Engineer: What surface does the binder cover?

Analyst: A largely hydrophobic helix face and its neighbouring loops on the target, a DUF7793 domain-containing protein from Bacteroidota. All structures and binding outcomes here are computed predictions, with nothing measured in an assay.

Engineer: The target's sequence is: MKNTTLHKEVEIIATEVCEAFTIRLRSDGIVHSHTSGEIEFNIESLKKFTIAMGKMVNYQSVPLLLTLDDFAIPPVDARAFWATKDACPYACAEAYLAKTIGHRIIGNVYLKFNKPGRPTRIFTDKEEAIKWLSTFL

The starting design, an 87-residue minibinder, is: QRKSIEERFYALVNDDDGGNSESRKRTRRKRRFLKELKKAMEQVREDAKDTGDEDEEEEWMELMEELIEEFEEMEEEEERREERERQ

Backbone model:
Amino acid sequence: MKNTTLHKEVEIIATEVCEAFTIRLRSDGIVHSHTSGEIEFNIESLKKFTIAMGKMVNYQSVPLLLTLDDFAIPPVDARAFWATKDACPYACAEAYLAKTIGHRIIGNVYLKFNKPGRPTRIFTDKEEAIKWLSTFL
Amino acid sequence: QRKSIEERFYALVNDDDGGNSESRKRTRRKRRFLKELKKAMEQVREDAKDTGDEDEEEEWMELMEELIEEFEEMEEEEERREERERQ
């Protein structure tokens, strides 16, 4: 199968809208999920996300890029759930793109107290996030 | 004299709901977001007290200051945008 080239334009192969989450499979093999600030979500929402993501990636484990609208924030119980490996077996690593100080605060709290069961990092620059995620391909 | 961090944070969370329907929706989203951030910051402060790490506590207070400044700037920019739109 053709390997991913990092210097070419990335195309979106598939898109699935699941409640607050818009999930996009990228041509480089990374999944990008964007979280709406208009729709609240909880543990049940995350379970649906995982079902949708699993189908999209043919049940393979792939890197996940996470972006959020302004004011989108996971509740405490949702963050604790998501930190478990069982929450999403299809995410082998995840990068949070934290554009605001509030998102950086929540991301750092997540890392320190929830201690996710998969490689997880916070970035302010999308290209650096993609570069890091690509090492898991 | 400058208002305390606590007073400034309170003002952001309890902003008036004047304006149009979209402004009120934005205010509700902002309040929910700030409430969750407050819970997160309280967790950090309680952990810092338990460990006695004064440097960690001060670092988190600096982040709170930056957060407040960022939100105050966002609100000022939105007010300017809304003013132009009424023109």

The first trial is Lys39Glu + Gln43Arg. In the binder's second helix, Lys39 rests on target Val76 and Gln43 on target Phe113. Does the pair damage binding?

Analyst: It doesn't; predicted binding improves, making this the current lead. Arg43 keeps Phe113, while Glu39 only grazes Val76. Binder Glu36 gains a salt bridge to target Arg79 and a hydrogen bond to Val76's backbone. These may explain the gain, though neither mutation can be credited alone.

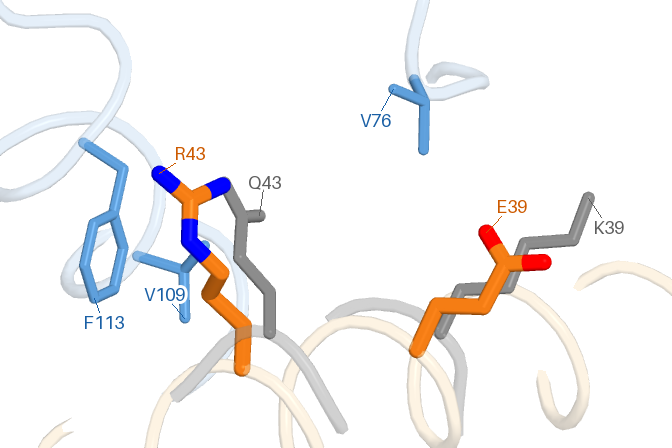
Lys39Glu + Gln43Arg near target Val76, Val109 and Phe113, with old side chains gray, new ones orange and target residues blue. Here and below, any dashes link polar atoms that lie close in one sampled model; the text goes by what most predictions agree on, which may be fewer bonds.

Engineer: Met41, also in the second helix, lies against target Ile105. Gain, loss or no change from Met41Leu?

Analyst: A large predicted loss, with no reliable placement of the binder. Both residues are hydrophobic, so perhaps branched leucine cannot fit where flexible methionine does.

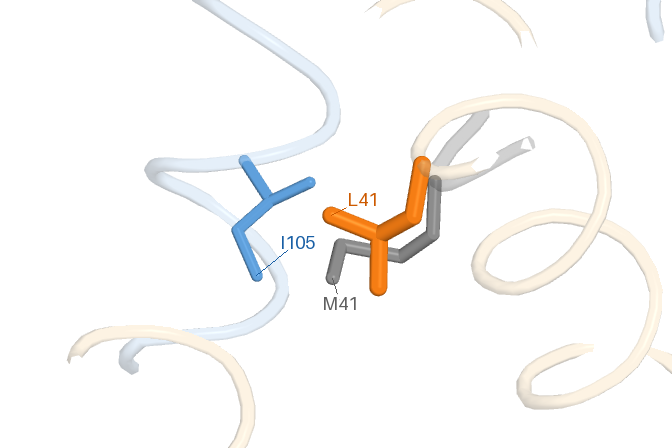
Met41Leu beside target Ile105.

Engineer: Leu67, in the third helix, also touches target Ile105. Is binding better after Leu67Phe, or not?

Analyst: Better, the prediction says, and this becomes the current lead. Phe67 covers target Ile101 and Gly102 as well as Ile105. Glycine has no side chain, which probably leaves room for the ring. That seems to outweigh a few contacts lost by binder Glu36 and Leu37.

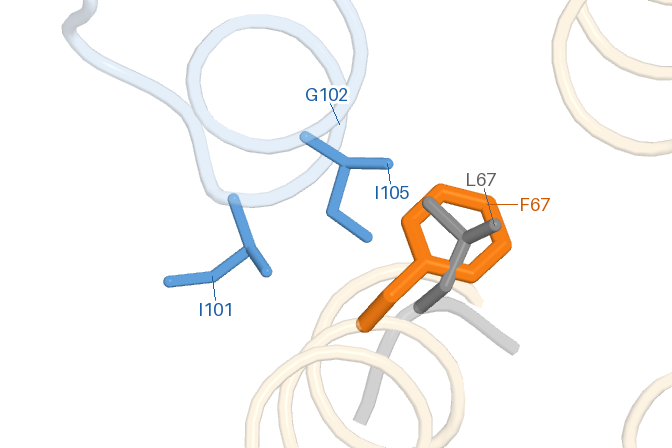
Leu67Phe with target Ile101, Gly102 and Ile105.

Engineer: Phe33, in the second helix, sits against target Phe71, Ile73 and Gly102. Compared with the current lead, does Phe33Tyr improve binding?

Analyst: No, predicted binding declines. Tyr33 keeps Phe71 and Ile73 and hydrogen-bonds to target Thr100 and Gly102's backbone. Those bonds may not repay the cost of stripping water from a hydroxyl in such a greasy spot.

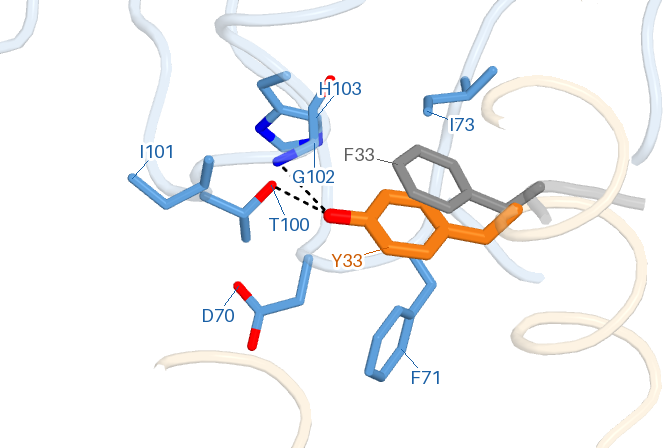
Phe33Tyr among target Phe71, Ile73, Thr100 and Gly102.

Engineer: Val44 touches target Phe113, and Phe67 spans target Ile101, Gly102 and Ile105. Does Val44Phe + Phe67Met damage binding?

Analyst: It does; modelled binding suffers badly. Phe44 merely brushes target Val109, Lys112 and Phe113, Met67 misses Gly102, and binder Trp60 leaves target Asn108 and Val109. The new ring may hold the helices off the surface, but either mutation could be responsible.

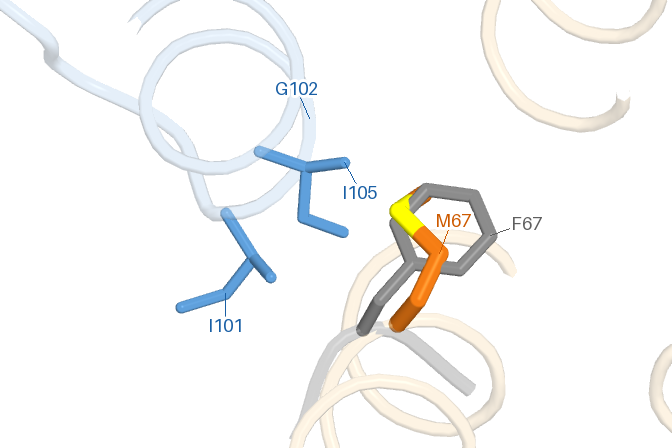
Phe67Met with target Ile101, Gly102 and Ile105.

Engineer: Leu37 lies on target Ile105 and Ile106, and the binder's Phe71 meets the target's own Phe71. Gain, loss or no change from Leu37Lys + Phe71Trp?

Analyst: A heavy predicted loss, without a dependable pose. Burying a charge against isoleucines is a likely cost, though the bulkier tryptophan could contribute.

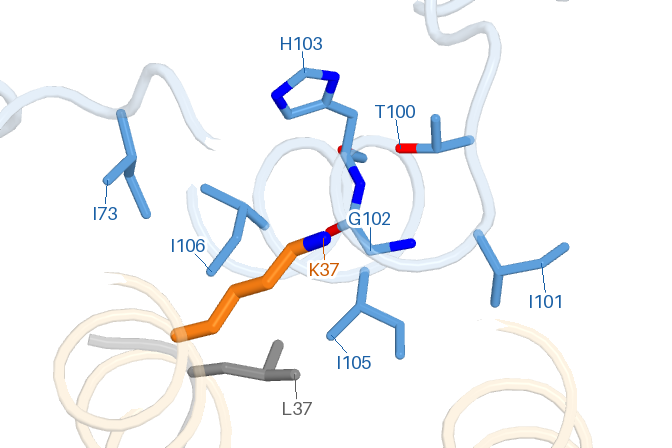
Leu37Lys, overlaid on the earlier design's pose, near target Ile73, Ile105 and Ile106.

Engineer: Lys30 leans on target Phe71, and Phe67 still covers target Ile101, Gly102 and Ile105. Is binding better after Lys30Leu + Phe67Ile, or not?

Analyst: It's predicted to be far worse, and the binder's position is uncertain. Isoleucine may be unable to fill the ring's space, but its effect can't be separated from that of Leu30.

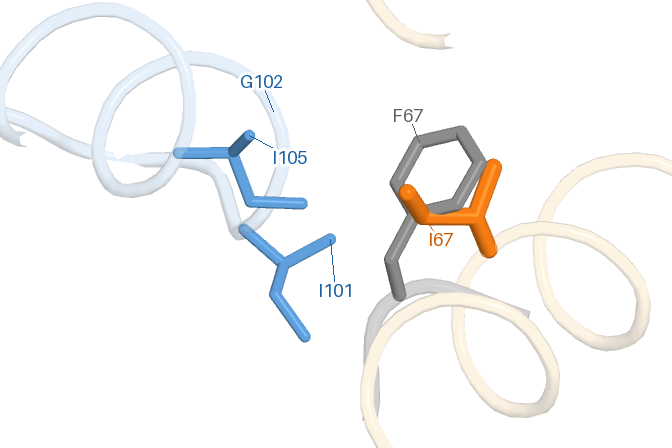
Phe67Ile with target Ile101, Gly102 and Ile105.

Engineer: Arg29 contacts target Gly37 and Phe71 and forms a salt bridge with target Glu38. Arg43 rests on target Phe113. Does Arg29Gln + Arg43Lys improve on the current lead?

Analyst: No, predicted binding is on a par, so the current lead stays. Gln29 touches Gly37 and Glu38 and hydrogen-bonds to Gly37's backbone, perhaps offsetting the missing salt bridge. Lys43 keeps Phe113, plausibly because it too has a long carbon stem.

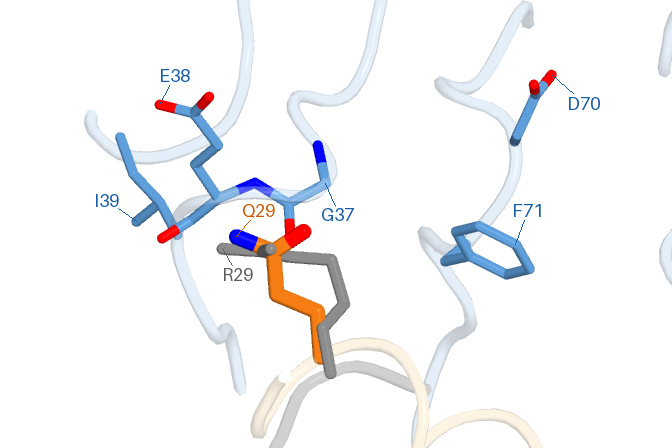
Arg29Gln near target Gly37, Glu38 and Phe71.

Engineer: Glu36, in the second helix, lies along target Ile73 and Pro75 and pairs with target Arg79. Does Glu36Asn damage binding?

Analyst: It does, severely, in the prediction. Asn36 touches Ile73 and hydrogen-bonds to its backbone, but loses Pro75 and Arg79. It probably lacks both the reach and the charge this site needs.

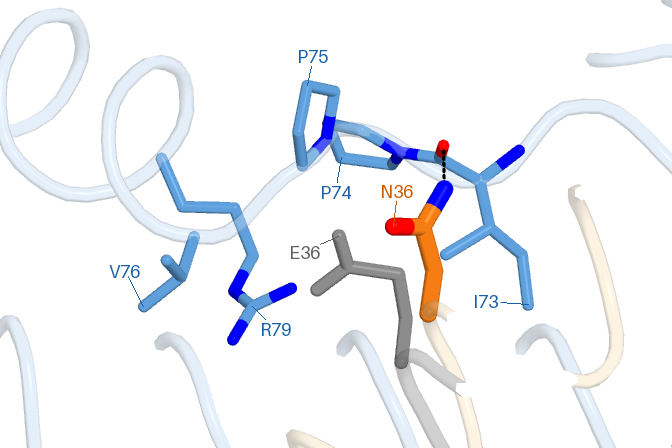
Glu36Asn with target Ile73, Pro75 and Arg79.

Engineer: Back to Arg29, on target Gly37, Glu38 and Phe71, and Arg43, on target Phe113. Gain, loss or no change from Arg29Lys + Arg43Trp?

Analyst: A predicted loss. Lys29 keeps the salt bridge and Phe71 but leaves Gly37, while Trp43 touches target Val76 as well as Phe113. The contacts don't readily explain the decline.

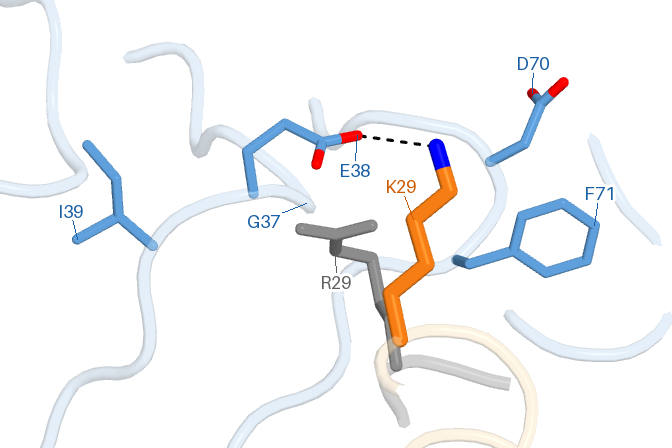
Arg29Lys near target Gly37, Glu38 and Phe71.

Engineer: With Leu37 on target Ile105 and Ile106, and Arg43 on target Phe113, is binding better after Leu37Phe + Arg43Val, or not?

Analyst: Much worse, as modelled, with no trustworthy pose. A ring may crowd the isoleucines, and valine is short and less suited to a helix. Either could be the cause.

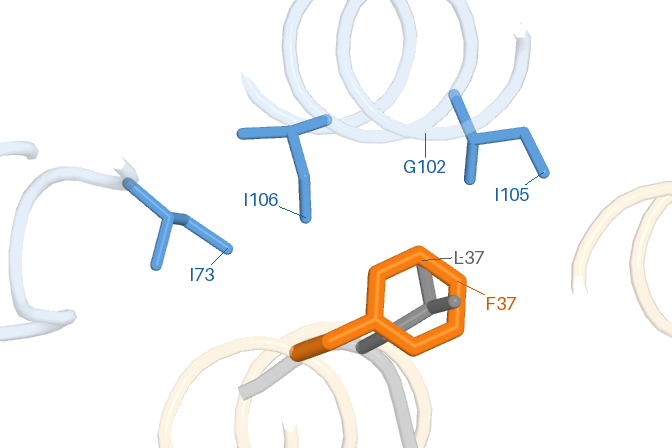
Leu37Phe among target Ile73, Gly102, Ile105 and Ile106.

Engineer: Lys30 touches target Phe71, and Leu63, in the third helix, touches target Ile105. Does Lys30Arg + Leu63Ser bind better than the current lead?

Analyst: No, computed binding declines. Both new residues keep their partners, but binder Phe67 loses Ile105 and binder Trp60 loses target Asn108. Small, polar serine may loosen the packing between them, though Arg30 could share the blame.

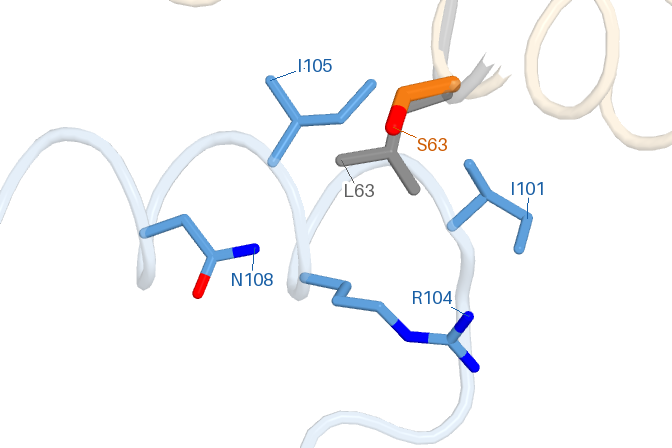
Leu63Ser near target Ile101, Ile105 and Asn108.

Engineer: Asp17 sits in a binder loop with no lasting target contact, and Met64, in the third helix, grazes target Ile105. Does Asp17Asn + Met64Leu damage binding?

Analyst: It doesn't; predicted binding improves, and the pair joins the current lead. Asn17 stays clear of the target, and Leu64 still only grazes Ile105. Binder Leu63 gains target Ile101, while binder Trp60 leaves Ile105. The benefit may be indirect; the contacts don't establish its source.

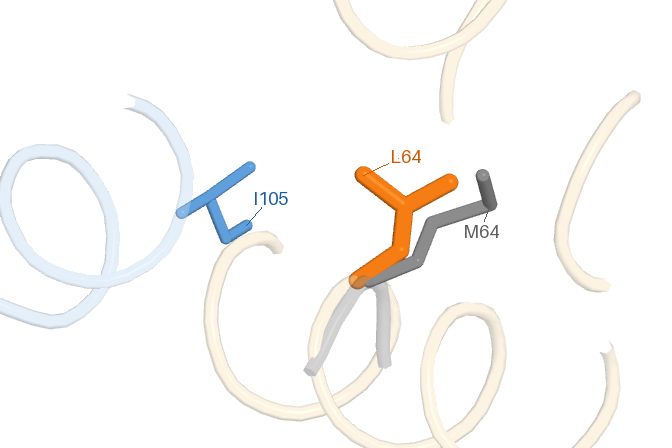
Met64Leu beside target Ile105.

Engineer: Again, Lys30 lies on target Phe71, and Phe67 on target Ile101, Gly102 and Ile105. Gain, loss or no change from Lys30Phe + Phe67Ala?

Analyst: A large predicted loss, and the binder shifts. Phe30 keeps its partner, but Ala67 hardly reaches the isoleucines. Binder Ala40 leaves target Val109, and the two Phe71 rings part. A gap at position 67 is a plausible cause, although position 30 changes too.

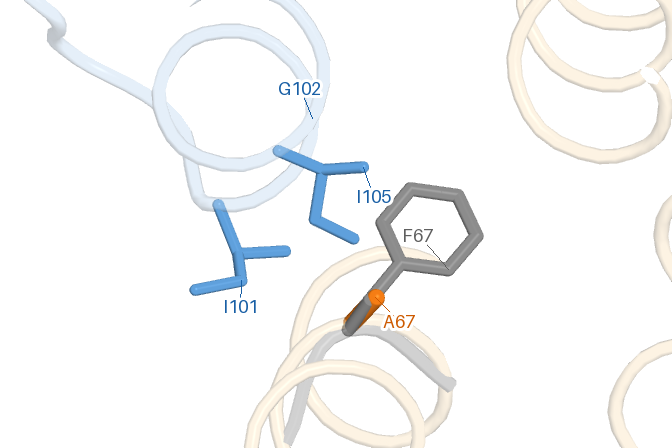
Phe67Ala with target Ile101, Gly102 and Ile105.

Engineer: Lys25, in a binder loop, has no regular partner, while Arg29 contacts target Gly37, Glu38 and Phe71. Is binding better after Lys25Gln + Arg29Ala, or not?

Analyst: It's predicted to be worse. Gln25 reaches Glu38, but Ala29 has no salt bridge and scarcely meets Gly37 or Phe71. Unlike glutamine earlier, alanine offers no replacement hydrogen bond, which may matter.

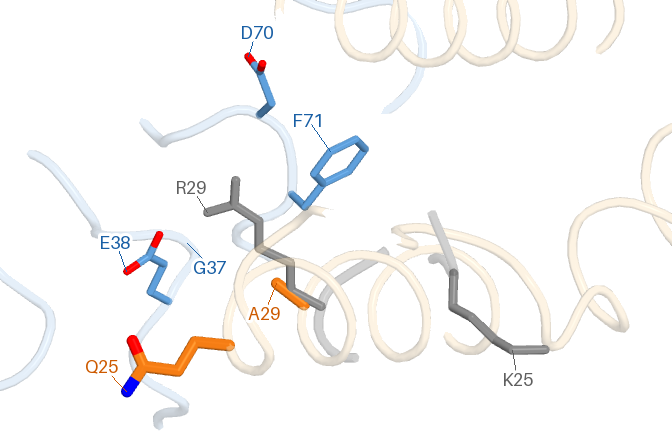
Lys25Gln + Arg29Ala near target Gly37, Glu38 and Phe71.

Engineer: Arg28 brushes target Glu40, and Glu36 engages target Ile73, Pro75 and Arg79. Against the current lead, does Arg28Glu + Glu36Val improve binding?

Analyst: No, predicted binding falls sharply. Glu28 makes no stable contact, and Val36 retains only Ile73. As with asparagine, losing Arg79 and Pro75 is a likely cause, though Glu28 might also repel Glu40.

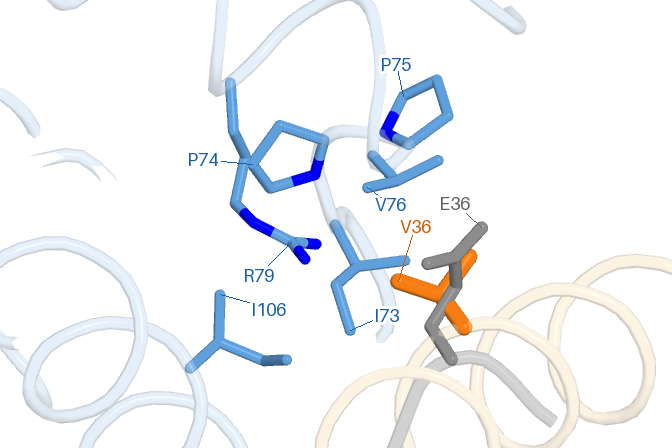
Glu36Val with target Ile73, Pro75 and Arg79.

Engineer: In the third helix, Glu56 forms a salt bridge with target Lys112. Glu70 touches target Thr100 and Ile101 and hydrogen-bonds to Ile101's backbone. Does Glu56Trp + Glu70Leu damage binding?

Analyst: It does; predicted binding suffers greatly, and no convincing pose emerges. Neither replacement can supply those polar interactions, which may help position the helix. Their separate importance is unknown.

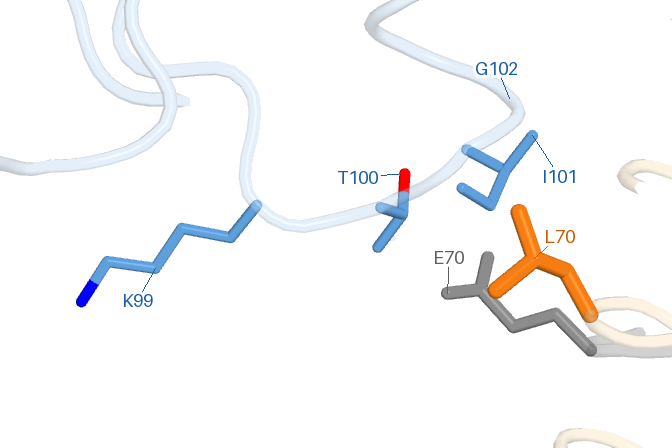
Glu70Leu, overlaid on the earlier design's pose, near target Thr100 and Ile101.

Engineer: Glu36 still contacts target Ile73, Pro75 and Arg79. Gain, loss or no change from Glu36Asn, now alongside Asn17 and Leu64?

Analyst: A large predicted loss again. Asn36 touches only Ile73, and binder Leu63 loses target Ile101. The repeat supports a need for glutamate's length and charge.

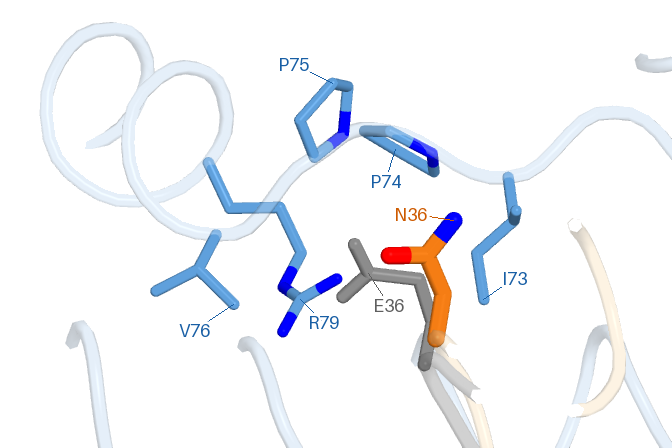
Glu36Asn near target Ile73, Pro75 and Arg79.

Engineer: Phe33 sits against target Phe71, Ile73 and Gly102. Is binding better after Phe33Ala, or not?

Analyst: Far worse, by prediction. Ala33 keeps only Phe71, and binder Glu36 loses its salt bridge to target Arg79. Taken with the tyrosine result, this suggests the site needs a large, wholly nonpolar side chain.

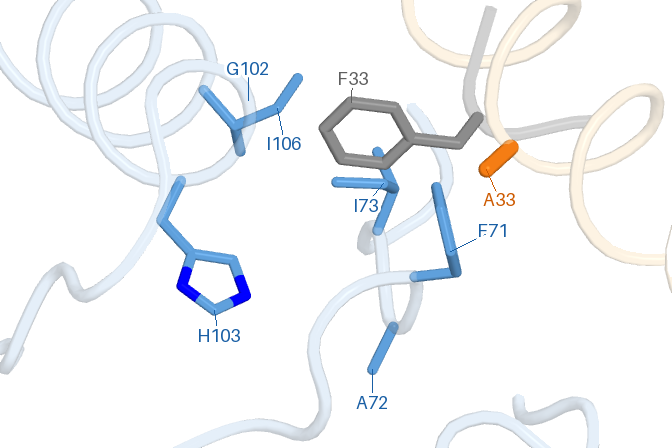
Phe33Ala among target Phe71, Ile73 and Gly102.

Engineer: Which design is best overall?

Analyst: The one carrying Asp17Asn + Lys39Glu + Gln43Arg + Met64Leu + Leu67Phe. It is predicted to bind far better than the start, with a confidently modelled interface.

Its sequence is: QRKSIEERFYALVNDDNGGNSESRKRTRRKRRFLKELKEAMERVREDAKDTGDEDEEEEWMELLEEFIEEFEEMEEEEERREERERQ

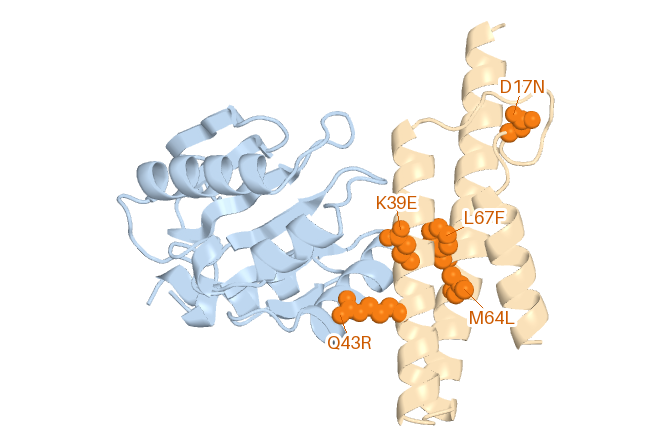
The whole final complex, with the target pale blue, the binder pale orange and side chains that differ from the start as orange spheres.

Engineer: What does this target want from a binder?

Analyst: The predictions favor a closely fitted hydrophobic centre. Binder Phe33 covers target Phe71, Ile73 and Gly102, and binder Phe67 covers target Ile101, Gly102 and Ile105. Single mutations support both rings, and methionine over leucine at position 41. Binder Leu37, Val44 and Leu63 also seem worth keeping as medium-sized nonpolar residues, though that evidence comes from paired mutations.

Around this centre, the clearest predicted preference is for binder Glu36 reaching target Arg79. Paired evidence also favors binder Glu56 facing target Lys112 and binder Glu70 bonding to target Ile101's backbone. Binder positions 29 and 43 appear to accept some other long, polar side chains.

The predictions argue against shrinking either central ring, adding a hydroxyl at position 33 or swapping Glu36 for a short, neutral residue. More tentatively, they discourage charge at position 37 and extra bulk at 37 or 44.